One glutamate on this target is met by three antibody arginines at once in the starting complex, and it sets the tone for a site crowded with acids. The target is a DUF2695 domain-containing protein from Cytophagales, possibly a single domain of it, and the binder is an antibody Fv. All structures and binding outcomes here come from computation, not experiment.

Target sequence: MSAKDEKQKRKALLNSFKQQQRDEKLAGLPLPLTELKALFDYLDEELSETDCDDTLLLTKQFLQKRNLPVTTVTEWLGDHGGYCDCEVLANVEEKFEDVL

Starting design: VH: EVQLVESGGGLVQPGGSLRLSCAASGFSLRYRYVHWVRQAPGKGLEWVASIRGRRGRTSYADSVKGRFTISADTSKNTAYLQMNSLRAEDTAVYYCARDGYDPDVPRSAHKALAYWGQGTLVTVSS VL: DIQMTQSPSSLSASVGDRVTITCRASQSIRNRLAWYQQKPGKAPKLLIYSASNLYSGVPSRFSGSRSGTDFTLTISSLQPEDFATYYCQQGSKRPTFGQGTKVEIK

Heavy-chain residues carry H:, light-chain residues carry L:, and target residues have no prefix. Numbering is sequential along each chain. That glutamate is E93, held by H:R52, H:R54 and H:R55 of CDR-H2. CDR-H3 lies over Y83 and the helix from C86 to N91, while CDR-L1 meets the D51–D54 loop. Each trial is built on and compared with the working design, the best so far.

## Trial 1: CDR-H1 and CDR-H2

H:Y33K + H:R55E comes out far behind in the prediction. The variant has no reliable docked position. H:Y33 has no stable target contact to lose, but H:R55 forms salt bridges with D41 and E93 and rests against D44. A glutamate among those three acids is probably repelled, though H:Y33K may contribute too.

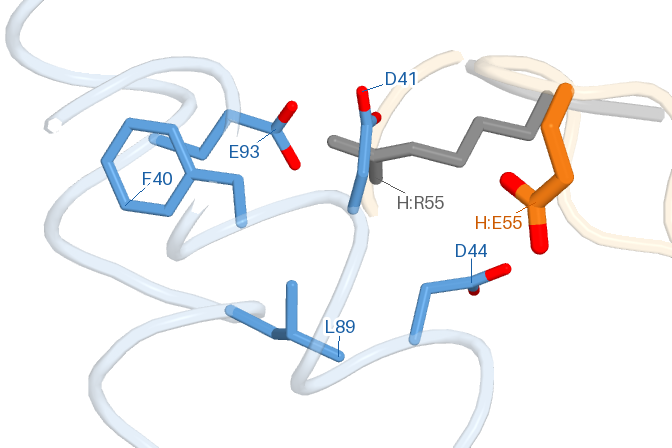
H:R55E, laid onto the earlier design's pose near F40, D41, D44, L89 and E93, with the old side chain gray, the new one orange and target residues blue. Only one of the repeated predictions is pictured each time, with dashes for its possible hydrogen bonds; the text counts only contacts that most of the models share.

## Trial 2: CDR-H1 and CDR-L3

With H:R32K + L:S92G + L:K93N, the design comes out ahead in the prediction. L:K93 has no lasting contact, whereas the asparagine hydrogen-bonds to D51 and the backbones of L47 and T50. A short amide suits exposed backbone, so this is a plausible source of the gain, though it is not isolated. H:K32 keeps the E94 salt bridge but loses the bond to the A90 backbone, and L:G92, like the serine, only grazes D51. All three mutations enter the working design.

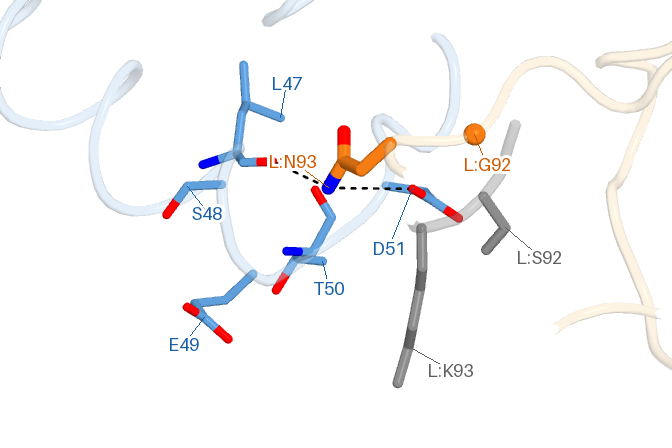
L:K93N and L:S92G beside target residues L47, S48, E49, T50 and D51.

## Trial 3: Heavy positions 32 and 107

The prediction puts H:K32R + H:R107G far behind. In the working design, H:R107 of CDR-H3 bridges D54 and E87 and leans on Y83; glycine scarcely reaches Y83 or E87. Meanwhile H:R32 trades the lysine's E94 salt bridge for a hydrogen bond to N91. Both positions give up charge pairing, and either loss could matter.

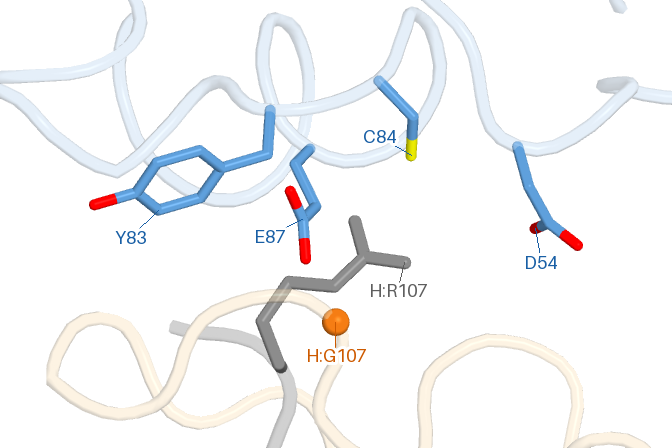
H:R107G with target residues D54, Y83, C84 and E87.

## Trial 4: Heavy position 56

H:G56D comes out ahead in the prediction and is carried forward. Neither residue at this CDR-H2 position holds a contact with the target. Elsewhere L:R30 settles against D53 and H:H110 leaves E87, but these shifts do not explain the gain. An added acid is evidently tolerated here, off the contact surface.

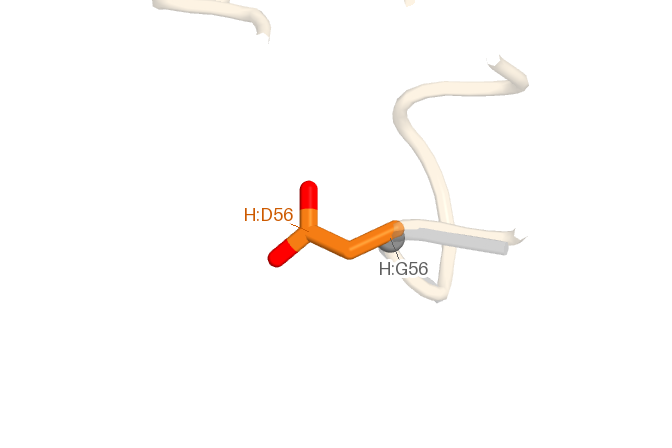
H:G56D, with no target residue close enough to be drawn.

## Trial 5: Heavy position 102

H:D102N comes out about level in the prediction, so the aspartate stays. Both residues just brush N91 from CDR-H3, and H:K111 loses its contact with C86. The charge at this peripheral position seems to matter little.

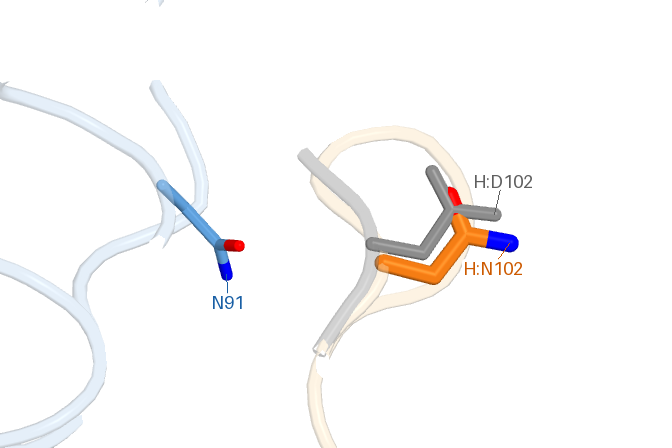
H:D102N next to target residue N91.

## Trial 6: Heavy positions 101 and 110

The CDR-H3 pair H:Y101V + H:H110N comes out ahead in the prediction and joins the working design. Valine keeps the tyrosine's packing against E87 and A90 but gives up C86. Asparagine retains the histidine's hydrogen bond to D54, adds one to E87, and lies against C86 and E87. H:S108 also bonds to E87, while H:R107 loses its Y83 contact and its backbone bond to E87. The smaller residues may let the loop seat better, but their contributions cannot be separated.

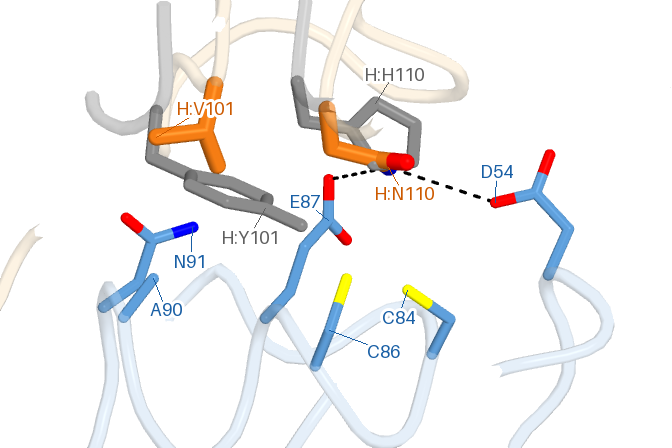
H:Y101V and H:H110N among target residues D54, C84, C86, E87, A90 and N91.

## Trial 7: CDR-H2 and CDR-L1

H:R57K + L:R32Y falls far behind in the prediction. H:R57 bridges D44 and E45 and touches S48, whereas lysine bridges only E45 and rests on D44. L:R32 pairs with D51 and bonds to the C52 backbone; tyrosine instead lies along D53 and D54, bonding to their backbones. Those neutral contacts may be poor compensation for the charge pairing lost at both positions.

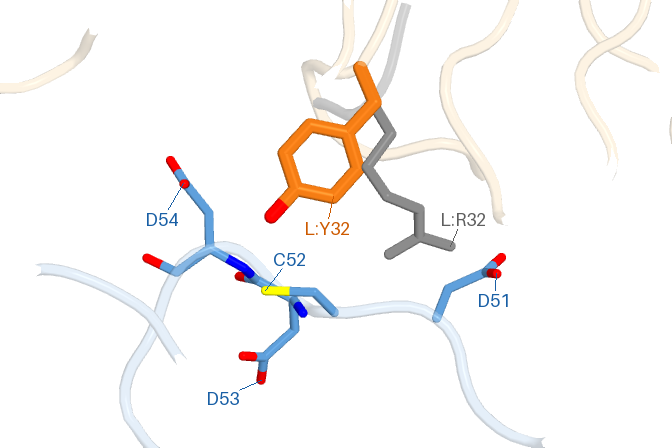
L:R32Y against target residues D51, C52, D53 and D54.

## Trial 8: CDR-H3, CDR-L1 and CDR-L2

For H:N110Q + L:R32Y + L:S50F, the predicted result is far behind the working design. The longer glutamine keeps the D54 hydrogen bond but loses the E87 bond and C86 contact. L:Y32 again abandons D51, and both it and L:F50 press on D54, which the serine hardly reaches. Crowding a carboxylate with aromatic rings is probably unfavorable, though no mutation is tested alone.

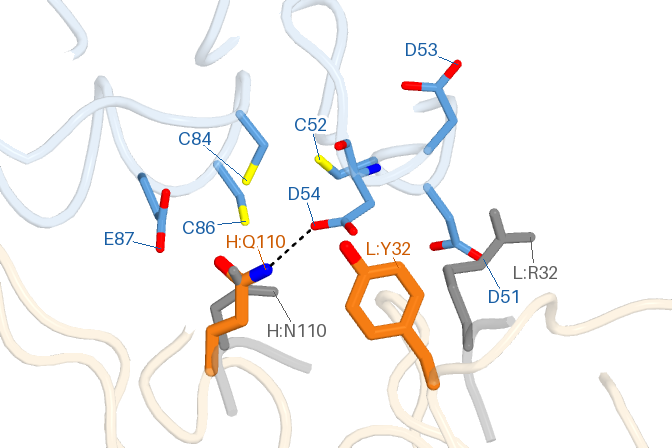
H:N110Q and L:R32Y with target residues D51 to D54, C84, C86 and E87.

## Trial 9: CDR-H3 and CDR-L1

H:V101K + H:P103H + L:R32N comes out behind in the prediction. Lysine adds C86 to the valine's contacts but forms no salt bridge with E87. Histidine keeps the proline's packing on N91 and adds a backbone hydrogen bond. L:N32, short and neutral, loses hold of the target altogether. As in the tyrosine variants, the D51 salt bridge is gone, making it a reasonable suspect.

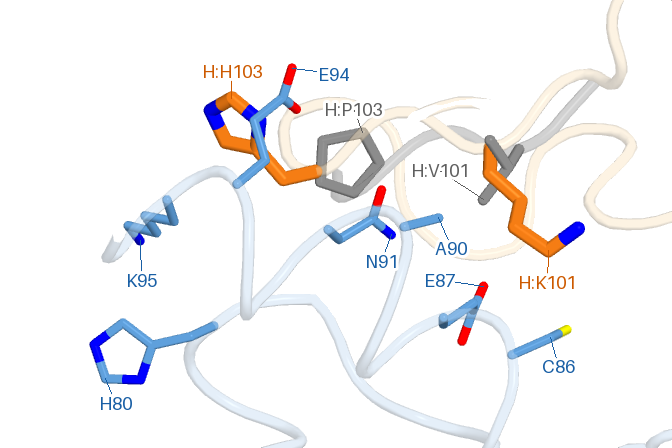
H:V101K and H:P103H near target residues H80, C86, E87, A90, N91, E94 and K95.

## Trial 10: CDR-H2, CDR-H3 and CDR-L3

The prediction places H:R55Y + H:N110H + L:R94I behind. H:Y55 still reaches D41 and E93, but with hydrogen bonds in place of salt bridges, and it leaves F40. H:H110 bonds to D54 and lies against C84, C86 and E87, without the asparagine's bond to E87. Neither residue at L:94 has a stable contact. Weaker pairing with the acids is a likely cost, especially as H:K111 also loses D54.

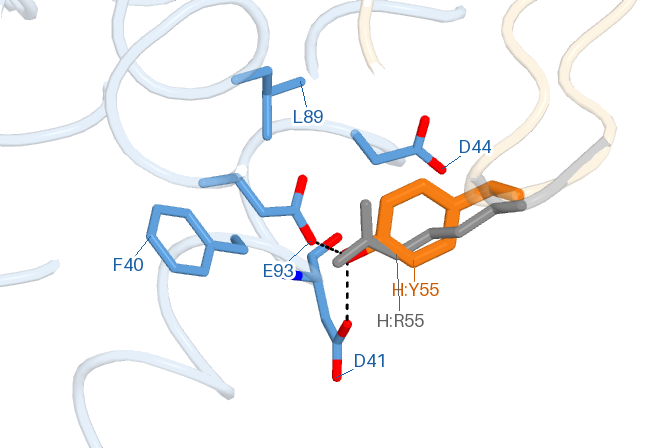
H:R55Y among target residues F40, D41, D44, L89 and E93.

## Trial 11: Heavy positions 54, 55 and 57

H:R54N + H:R55E + H:R57Y comes out far behind in the prediction. No dependable binding geometry emerges. Between them, the three arginines pair with D41, D44, E45 and E93. Removing their charges and adding a glutamate probably destroys the electrostatic match between CDR-H2 and these helices.

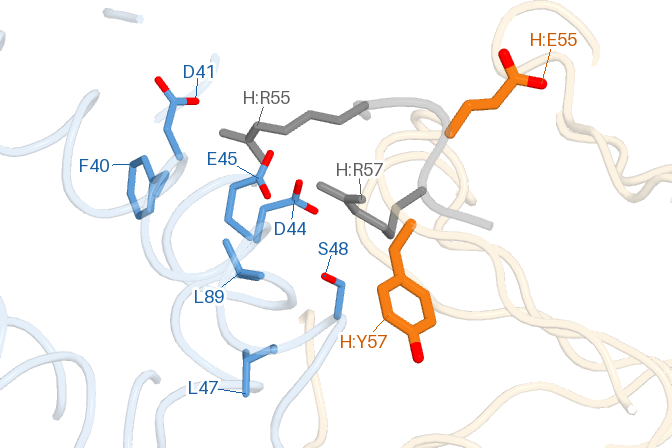
H:R55E and H:R57Y, laid onto the earlier design's pose near F40, D41, D44, E45, L47, S48 and L89.

## Trial 12: Heavy positions 103 and 108

With H:P103T + H:S108N, the design ends up behind in the prediction. Threonine only skims N91, where proline packs against it, and asparagine fails to keep the serine's hydrogen bond to E87. H:N110 also loses packing on E87, and H:K111 its D54 salt bridge, suggesting a looser fit across CDR-H3.

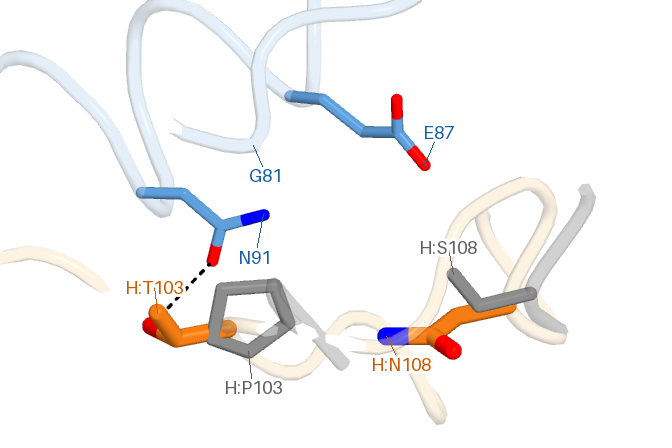
H:P103T and H:S108N with target residues G81, E87 and N91.

## Trial 13: Heavy position 32

H:K32R on its own comes out behind in the prediction. Arginine keeps the lysine's contacts with A90 and E94 and even adds a hydrogen bond to N91, while H:V101 loses contact with E87. The bulkier head may disturb neighboring packing, but the contacts offer no clear explanation. This reversal does suggest that H:R32K helped in trial 2.

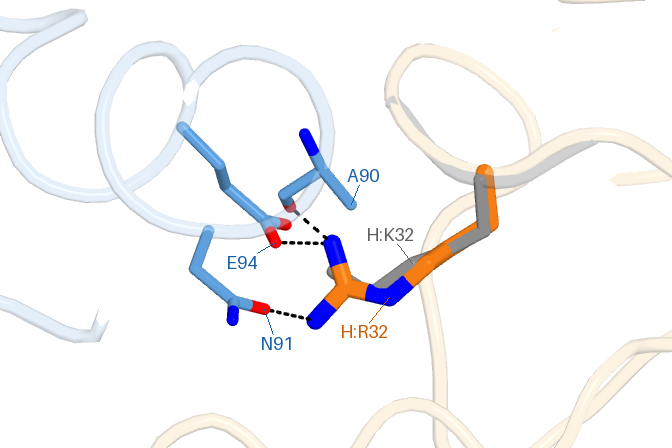
H:K32R beside target residues A90, N91 and E94.

## Trial 14: Heavy positions 31, 106 and 110

H:Y31K + H:P106W + H:N110Y lands far behind in the prediction. The complex cannot be modelled with confidence. In the working design, H:Y31 lies across E93, E94 and E97, H:P106 rests on Y83, and H:N110 links D54 and E87. Two large rings may overfill the space under CDR-H3, although losing the CDR-H1 tyrosine could matter as much.

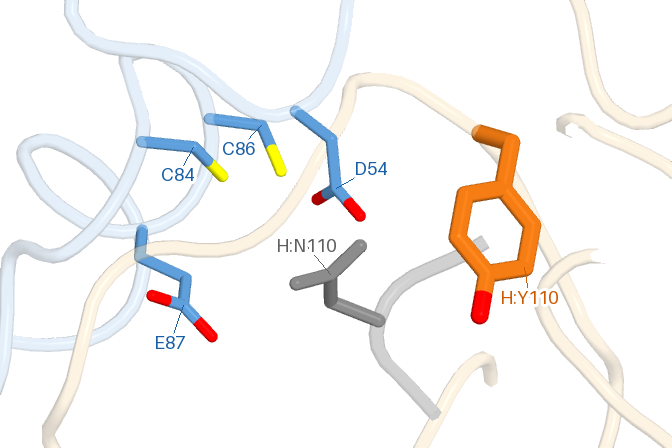
H:N110Y, laid onto the earlier design's pose near D54, C84, C86 and E87.

## Trial 15: Heavy positions 103 and 108

The prediction leaves H:P103Y + H:S108Y behind the working design. H:Y103 reaches H80 and K95, hydrogen-bonding to K95 and, through backbone, to N91. H:Y108, however, loses the E87 bond and finds no other partner. As in trial 12, the cost could lie in that missing bond or in losing proline's restraint on the loop.

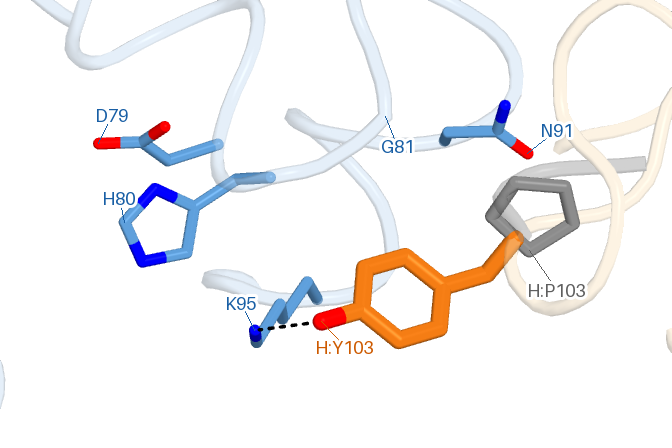
H:P103Y near target residues D79, H80, G81, N91 and K95.

## Trial 16: CDR-H1 and CDR-L3

H:Y31L + L:G92K comes out far behind in the prediction. Leucine still covers E93, E94 and E97 but cannot supply the tyrosine's hydrogen bond to E97. L:K92, like glycine, only grazes D51. The antibody shifts on the target, gaining salt bridges to D41, D44 and E97 while H:R52 leaves L89 and H:K32 loses packing on A90. Either mutation could drive the shift, and the new charge pairs do not rescue it.

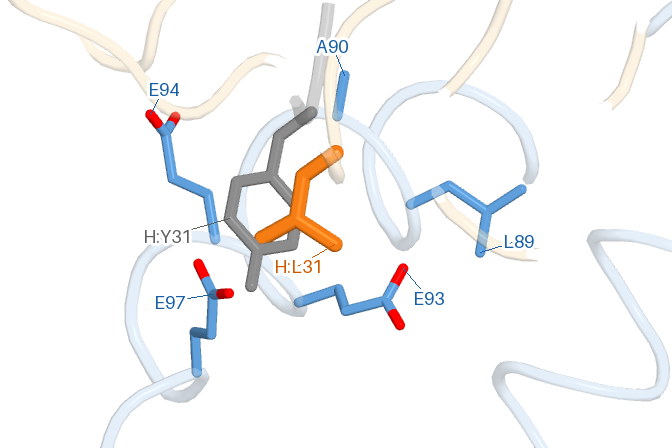
H:Y31L with target residues L89, A90, E93, E94 and E97.

## The resulting design

The best design overall is the one from trial 6, carrying H:R32K + H:G56D + H:Y101V + H:H110N + L:S92G + L:K93N. It comes out far ahead of the start in the prediction, with a confidently modelled interface.

Final design: VH: EVQLVESGGGLVQPGGSLRLSCAASGFSLRYKYVHWVRQAPGKGLEWVASIRGRRDRTSYADSVKGRFTISADTSKNTAYLQMNSLRAEDTAVYYCARDGVDPDVPRSANKALAYWGQGTLVTVSS VL: DIQMTQSPSSLSASVGDRVTITCRASQSIRNRLAWYQQKPGKAPKLLIYSASNLYSGVPSRFSGSRSGTDFTLTISSLQPEDFATYYCQQGGNRPTFGQGTKVEIK

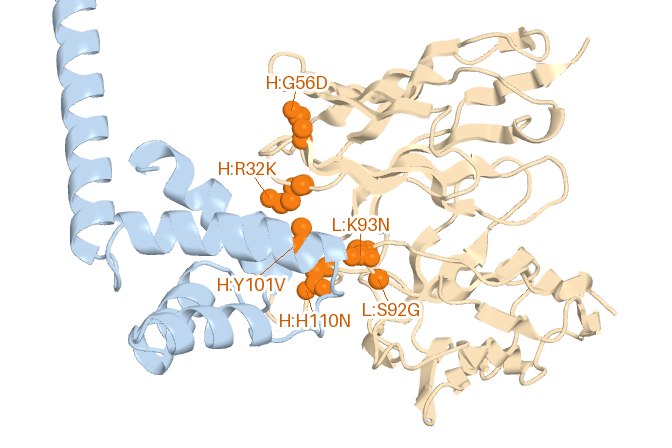
The whole final complex, with the target pale blue, the binder pale orange and side chains that differ from the start as orange spheres.

## What this target wants

The predictions favor positive charge placed directly against the acids: H:R52, H:R54, H:R55 and H:R57 facing D41, D44, E45 and E93, with L:R30, L:R32 and H:K111 at D53, D51 and D54 respectively. At H:32, beside E94, they prefer lysine to arginine, and at H:31 they favor keeping a tyrosine that both packs and bonds to E97.

Elsewhere they favor compact side chains: H:V101 against E87 and A90, H:P103 on N91, H:P106 on Y83, H:S108 bonding to E87, H:N110 linking D54 and E87, and L:N93 reading the backbone from L47 to D51.

They argue against an acid at H:55, neutral replacements for L:R32, and bulky residues in CDR-H3, although these lessons rest on combined mutations. Added contacts alone are a poor guide, since several variants gain them and still come out behind in the prediction.